# Nanobody mutations at the strand surface of a Clostridium DUF4879 protein

The surface covered by the binder consisted of several β-strands and an adjoining loop of the target, a DUF4879 domain-containing protein from Clostridium. The binder was a 125-residue nanobody, numbered here sequentially along its chain, as is the target. All structures and changes in binding were computed, and none was confirmed by measurement.

Target sequence: MKNLAKVFSALALALGMFFITPTTQAQAVITAPALSYFEIGGMSEQPDEGYQMFQDNKVETDGTIYVKVQQMGYGNTSIKVNGASRNFQETNREAITEISPKQGRIVVGWNITYKIDNLPKGINNIEFMCIGTSSSRVMRDTAIILKL

Starting nanobody: QVQLVESGGGLVQTGGSLRLSCAASGRTFTDYSFGWFRQAPGKEREFVSSIGRYNGFTFYANSVKGRFTISRDNAKNTVYLQMNSLKAEDTAVYYCAARERPGGLPYEPSRYEYWGQGTQVTVSS

This is the structural model for those sequences.
């Protein structure tokens, strides 16, 4: 057994063969950043990147709104309107990055746009809930919108 | 708790520019989101702009979008408002505000826990 190991090592060096030396690249154990921040930044009736503040928290169109949030860390979002689960669509996600000494540029969070359709007429208490994927942390943010 | 001091206000002609600064001291600057509000005589305080804790999270009132730019320098504990193409209707006392707690929208003054003393901006023709 010793002689075979020595022959293998000498042969690999002598022939100049491409041997992958995988033992010298210790990959850092990457844990997805824990959920640490979730905030509603603005809402709009318009879908594009230039979010406008609602005038007096009122929606005059067909009850479709676009909500921009900032989320640091990994989590799964759900939305309730007046206490009831609501369907939504993620329409955009822009990464927030930091420089890691070991990994270079890593994604640590996002600015996310959510579309919510068919808000009913009247007062809408909109609650975002984000549950961390690597923790038990739950973060919430809320807004009140009047659909005319 | 955080203390906020605005500076950079003054008299400027229509079409001119000013840069407002808001120096923050006390608790950790990076734990706060910031807003600029303004109040003209006889009017309610109105939202101008806001900046979140992290990159790319800025919002503007329709009346200033495209003319004003909010920014922050975490190394200097300072928030800025670059005001270009100034108009007479921009005349007001400008207030810096800070918030830490979640809830509500950034245009609502009640969202902000800490306020500066204000700096006067006067735009003349």

Initially, the binder's CDR2 loop lay across target Y37, G41, G42, K68, V69, Q70 and M72, while CDR3 reached target E39, M53, N57 and A143. A script chose the mutations, all in the binder. Each candidate was built on and compared with the best design so far, called the reference.

## 1. Y54->H, G103->R and G104->P

Y54 in CDR2 rested against target Y37, Q70 and M72, while the CDR3 glycines grazed the region around target D141. The combination was evaluated for its effect on binding, and the prediction was strongly unfavorable. No reliable pose emerged. A smaller ring or a more constrained CDR3 could have been responsible.

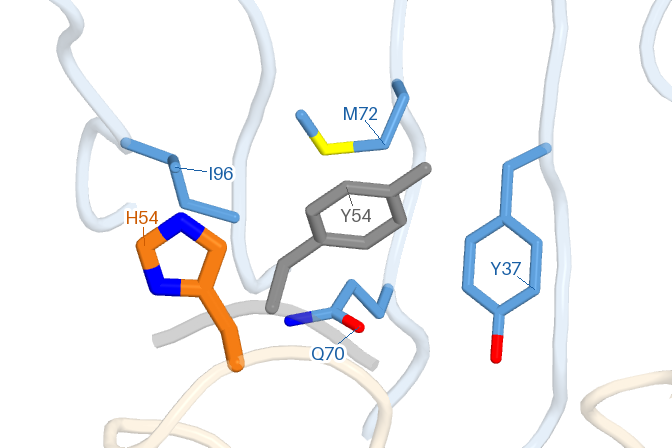
Y54->H is overlaid on the reference pose near target Y37, Q70 and M72, with the old side chain gray, the new one orange and target residues blue. Throughout, dashed lines are the polar contacts of just the one model drawn; the text follows the consensus of the predictions, so the two can differ.

## 2. S33->A, F57->P and L105->R

S33 in CDR1 brushed target Y37 and E39, F57 in CDR2 covered target G41, K68, V69 and Q70, and L105 in CDR3 met target A143. The predicted effect of these mutations was to weaken binding greatly. The binder could not be placed with confidence, plausibly because proline removed a broad aromatic surface and arginine put charge at a nonpolar contact.

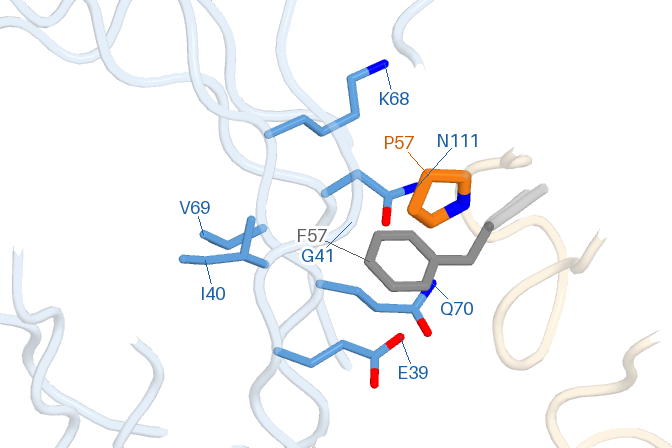
F57->P is shown with target G41, K68, V69 and Q70.

## 3. Y54->Q, N55->G and Y107->M

Y54 lay against target Y37, Q70 and M72, and the N55 backbone hydrogen-bonded to target Q70 and N111. Y107 in CDR3 contacted target M53 and N57. Under these mutations, computed affinity moved sharply downward. No dependable complex was obtained. Losing aromatic packing while loosening CDR2 with glycine was a possible cause.

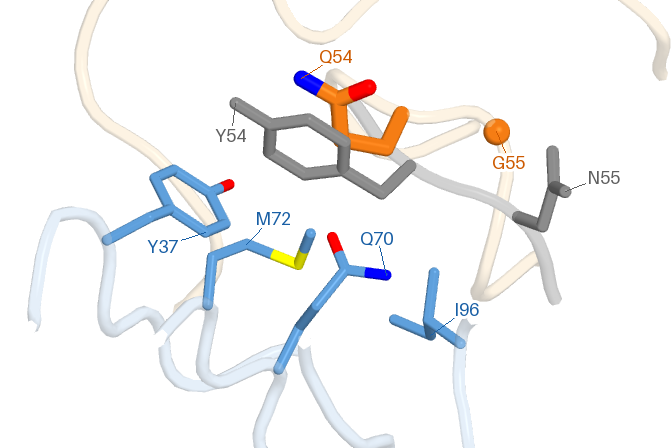
Y54->Q and N55->G are overlaid on the reference pose near target Y37, Q70, M72 and I96.

## 4. F57->H, G103->E and Y107->F

F57 spanned target G41 and K68 through Q70, G103 skimmed target D141, and Y107 hydrogen-bonded to target N57. According to the prediction, the mutations made the binder far worse at holding the target. Its placement became uncertain. Histidine may have been too small and polar to replace phenylalanine, and glutamate may have been repelled by target D141.

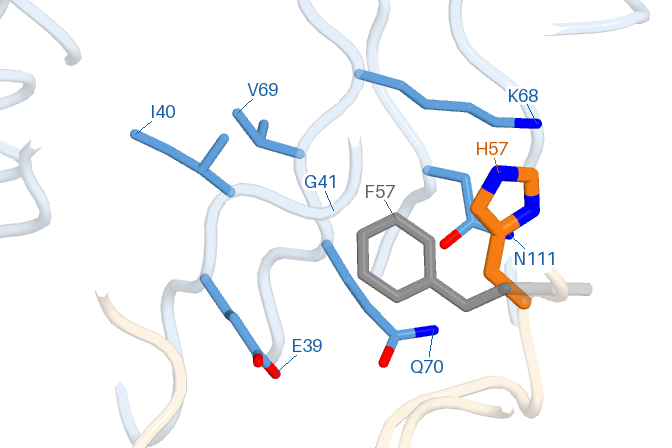
F57->H is overlaid on the reference pose among target G41, K68, V69 and Q70.

## 5. Y107->F and S110->E

Y107 leaned on target M53 and N57, hydrogen-bonding to the latter, whereas S110 in CDR3 had no lasting target contact. The pair was evaluated computationally, and the call was neutral, so the reference stood. F107 lost the hydrogen bond but lay against target M53, Q55 and N57, and E110 remained unengaged. The tyrosine hydroxyl therefore appeared dispensable here.

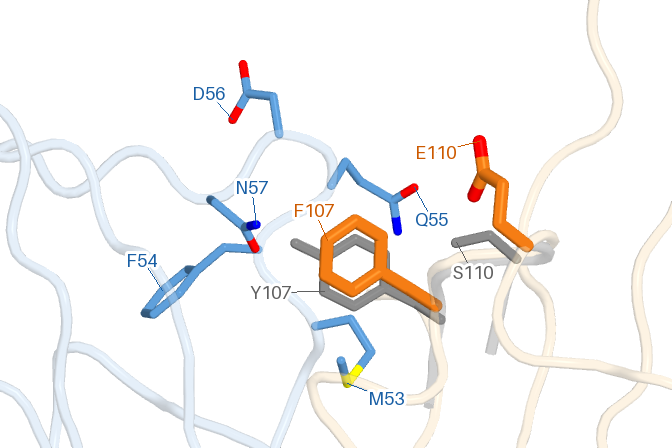
Y107->F and S110->E are shown with target M53 through N57.

## 6. F57->Y

The F57 ring sat over target G41, K68, V69 and Q70. What this single mutation did to predicted binding was weaken it severely. No credible pose remained. Because tyrosine adds only a hydroxyl, the site probably lacked either room or a hydrogen-bonding partner for a polar group at the ring's tip.

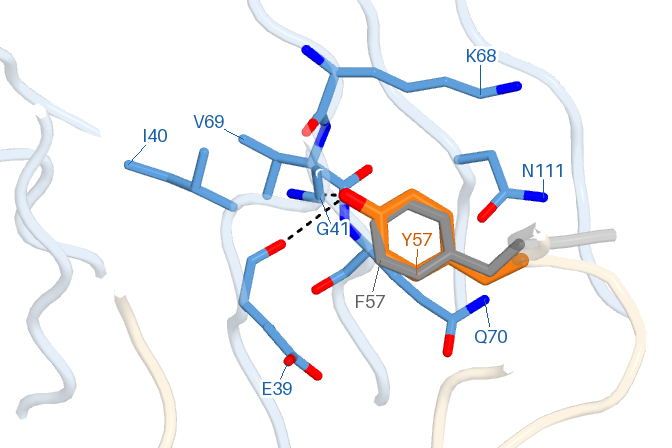
F57->Y is shown with target E39, G41, K68, V69 and Q70.

## 7. N55->A

N55 in CDR2 engaged target Q70 and N111 through its backbone. Under N55->A, modelled affinity moved upward, and this candidate became the reference. A55 kept the same hydrogen bonds, so its contacts did not explain the gain. A methyl group may have supported the turn without the cost of shielding a polar amide from water.

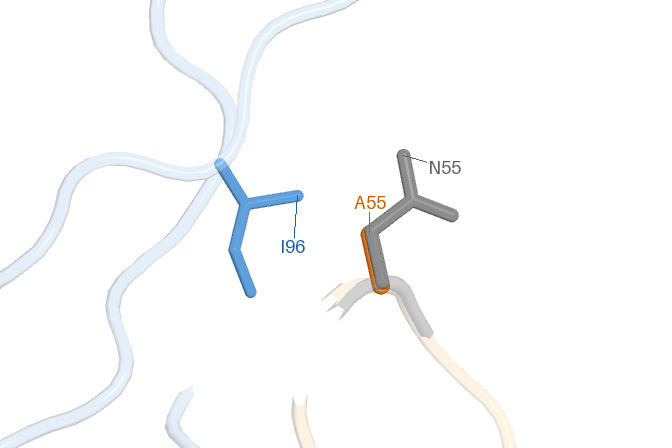
N55->A is shown near target I96.

## 8. F57->L, F59->W and G103->P

F57 now covered target I40, G41 and K68 through Q70, and its CDR2 neighbor F59 covered target G41, G42, Y51 and K68. The G103 backbone hydrogen-bonded to target D141. The mutations were predicted to make the binder much worse at holding the target.

The pose shifted, and neither L57 nor W59 retained target K68, although W59 hydrogen-bonded to the target G41 backbone. P103 lost the bond to target D141, binder G56 lost its bond to target N111, and binder L105 and P106 lost packing. Reshaping both phenylalanines may have unseated the binder, with proline possibly contributing.

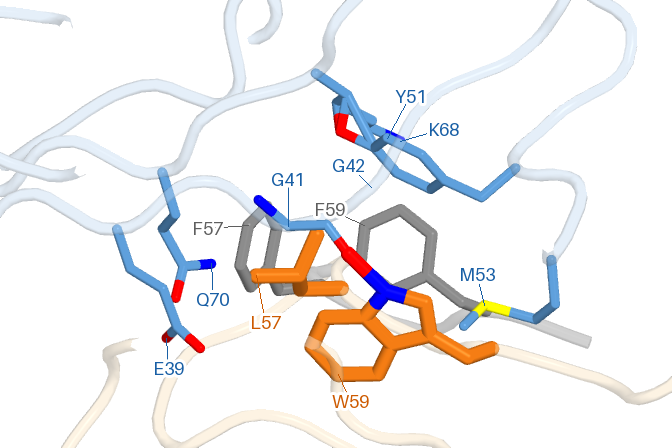
F57->L and F59->W are shown with target G41, G42, Y51, K68 and Q70.

## 9. R99->V, P106->I and E108->P

Within CDR3, R99 formed a salt bridge with target E39, P106 rested on target G41, and E108 lightly touched target N57. The computed call on binding was strongly unfavorable. No trustworthy pose was found. Valine could not pair with the target's carboxylate, and branched isoleucine may have crowded the strand, but these effects were not separated.

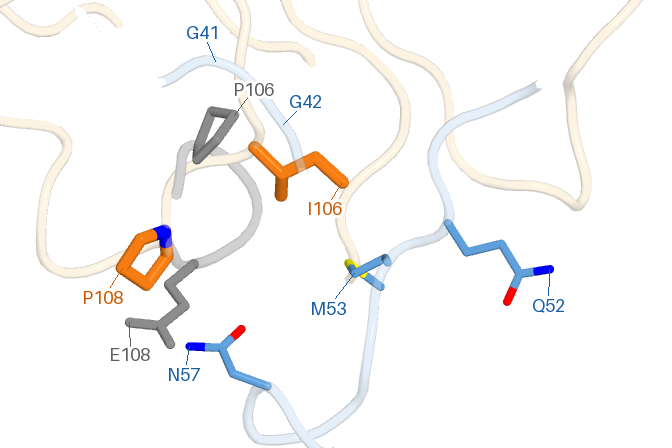
P106->I and E108->P are overlaid on the reference pose near target G41, M53 and N57.

## 10. P102->G and P106->A

P102 in CDR3 grazed target E39 and D141, and P106 sat against target G41. The predicted effect was to strengthen binding, and both mutations joined A55 in the reference.

A106 kept its packing and gained a backbone-to-backbone hydrogen bond with target G41. G102 only brushed target D141, and binder Y107 lost a bond to the target M43 backbone. Unlike proline, alanine has an amide hydrogen to offer a strand, which could explain the gain, although added freedom at position 102 may also have helped.

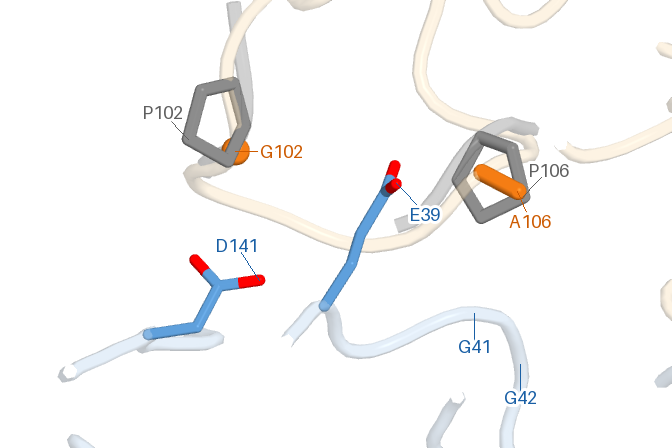
P106->A and P102->G are shown with target E39, G41, G42 and D141.

## 11. G103->S

G103 hydrogen-bonded through its backbone to target D141. Under G103->S, predicted affinity did not move appreciably, and the reference was retained. S103 gave up that bond and made only glancing contact with target D141 and T142, suggesting that the bond was expendable and a small side chain acceptable.

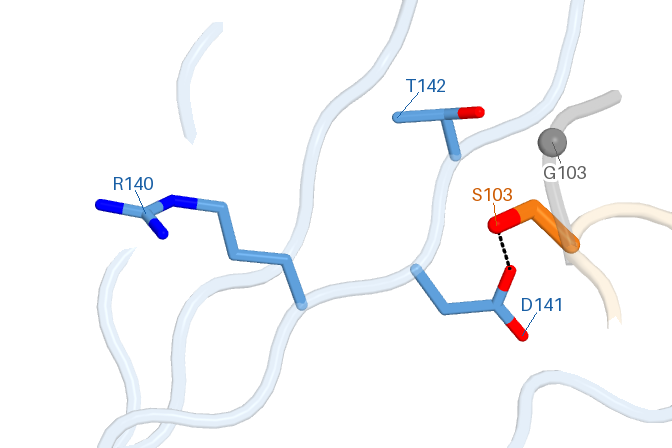
G103->S is shown with target R140, D141 and T142.

## 12. F59->L and G104->P

F59 lay over target G41, G42 and K68, and G104 paired with the backbone of target T142. According to the prediction, the mutations left the binder far worse at holding the target.

In a displaced pose, L59 met target Y51 and P104 met target I40 and F54. CDR3 gained hydrogen bonds to target E39 and F54 but lost those to target D141 and T142, while binder L105 left target G42 and A143. Proline probably disrupted the backbone pairing, and leucine may have covered the target glycines less well than a flat ring.

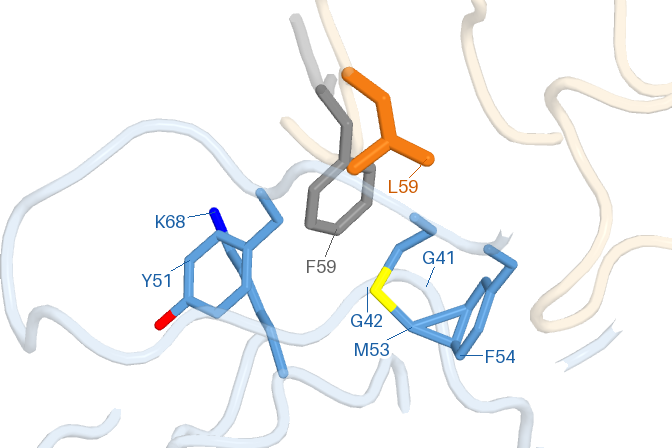
F59->L is shown with target G41, G42, Y51 and K68.

## 13. A55->D, L105->G and Y107->F

The A55 backbone bonded to target Q70 and N111, and L105 nestled among target G42, M43, N57 and A143. Y107 ran along target F54 through N57, hydrogen-bonding to that loop's backbone. The set was evaluated for binding, and the prediction was unfavorable.

D55 preserved the backbone bonds, but G105 scarcely reached the target, and F107 met target M43, M53 and N57 without hydrogen bonds. Binder A106 lost its hold on target G41, despite gains elsewhere with target Q52 and D141. The leucine may have anchored this stretch of CDR3.

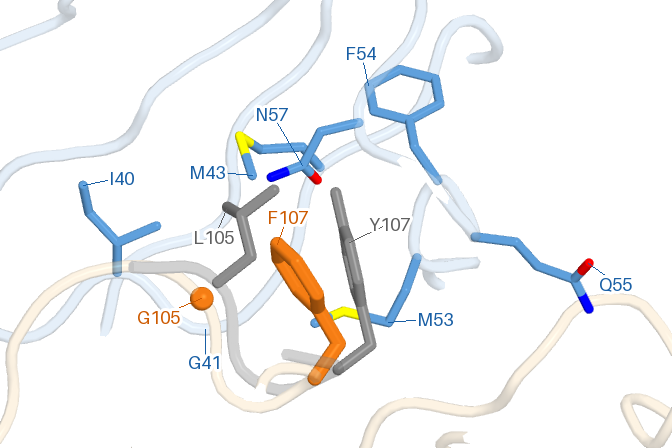
Y107->F and L105->G are shown with target G41, M43, M53 and N57.

## 14. R53->W, A55->F and F59->Y

In CDR2, R53 leaned on target Y37, the A55 backbone bonded to target Q70 and N111, and F59 covered target G41, G42 and K68. The modelled effect was to weaken binding drastically. No convincing pose was obtained. All three side chains grew, so crowding was plausible, but none could be singled out.

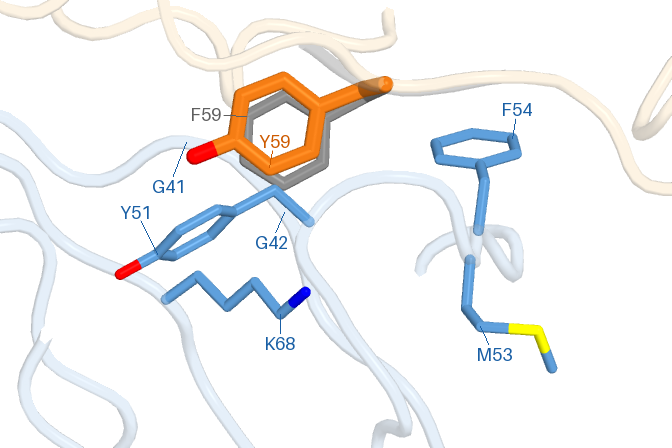
F59->Y is overlaid on the reference pose near target G41, G42, F54 and K68.

## 15. R99->K, G103->S and Y107->S

R99 was salt-bridged to target E39, G103 bonded to target D141, and Y107 lined target F54 through N57. Under these mutations, expected affinity moved upward, and all three were carried into the reference.

K99 contacted target E39 without a salt bridge, S103 grazed target D141 and T142, and S107 retained only target F54. Elsewhere, binder S33 gained a hydrogen bond to target E39, binder F57 also reached that glutamate, and binder G104 bonded to target D141, although binder L105 left target G42. Smaller residues at 99 and 107 may have let their neighbors settle closer, since G103->S alone had been neutral.

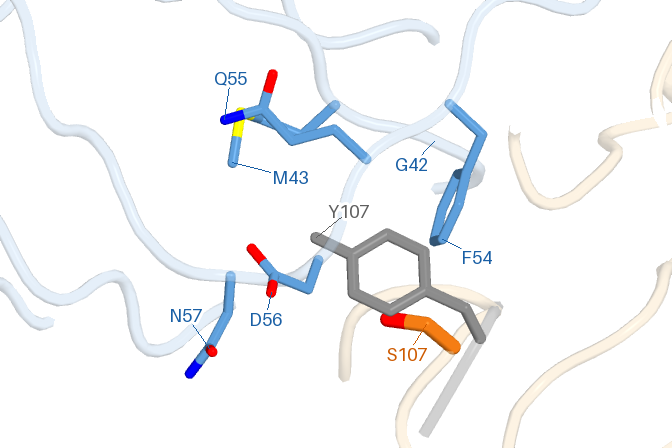
Y107->S is shown with target M43 and F54 through N57.

## 16. R53->G

R53 lay against target Y37. According to the prediction, R53->G made the binder far worse at holding the target. No well-defined pose survived. Arginine's long chain and flat, charged tip suit an aromatic partner, so losing that contact probably mattered, though glycine may also have made CDR2 too flexible.

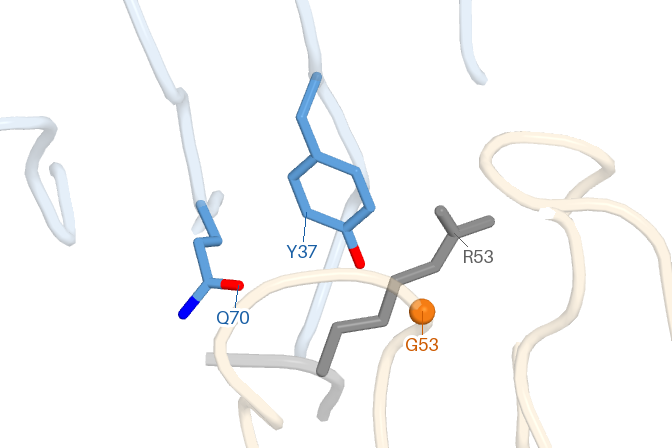
R53->G is shown with target Y37 and Q70.

## 17. F57->P, G102->P and S110->E

F57 bridged target E39 through G41 and K68 through Q70, whereas G102 and S110 had no persistent target contacts. The combination was evaluated, and the predicted effect on binding was strongly unfavorable. The binder could not be positioned reliably. Removal of the central ring was the likeliest cause, although restoring proline at 102 may have contributed.

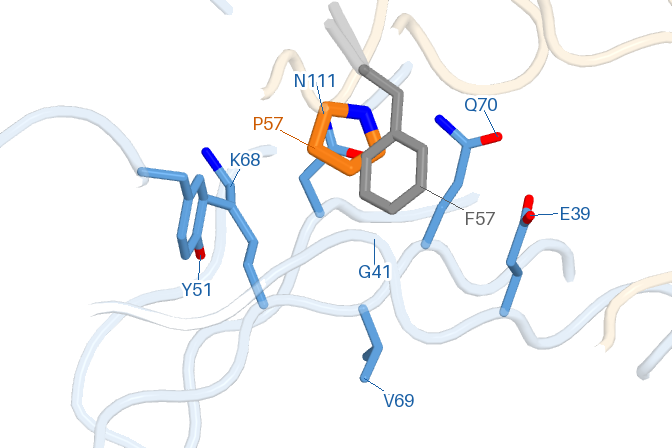
F57->P is shown with target E39, G41, K68, V69 and Q70.

## The resulting design and the target's preferences

Candidate 15 was best overall, carrying N55->A, R99->K, P102->G, G103->S, P106->A and Y107->S. Its predicted binding was far better than that of the starting nanobody, and its interface was modelled with confidence.

Final nanobody: QVQLVESGGGLVQTGGSLRLSCAASGRTFTDYSFGWFRQAPGKEREFVSSIGRYAGFTFYANSVKGRFTISRDNAKNTVYLQMNSLKAEDTAVYYCAAKERGSGLASEPSRYEYWGQGTQVTVSS

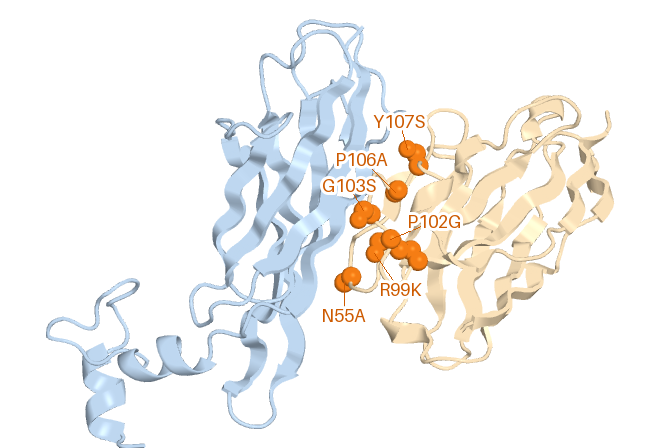
The final complex is shown with the target pale blue, the binder pale orange and side chains differing from the start as orange spheres.

In CDR2, the predictions favored flat, nonpolar rings at binder positions 57 and 59 over target G41, G42 and K68, together with R53 and Y54 against target Y37. Single mutations supported keeping F57 and R53, whereas evidence for Y54 and F59 came only from combinations. Position 55 bonded through its backbone and fared better with alanine than asparagine.

In CDR3, the predictions favored small residues, G104 and A106, pairing with the backbones of target T142 and G41 on either side of a hydrophobic L105. Position 107 did not require a ring. Target E39 was met by polar and basic partners: binder S33, K99 and a salt-bridging R111. The changes to avoid, on this computed evidence, were adding a hydroxyl to F57, removing the R53 side chain and, less certainly, altering the other CDR2 rings, replacing L105 or placing proline where CDR3 pairs with the target's strands.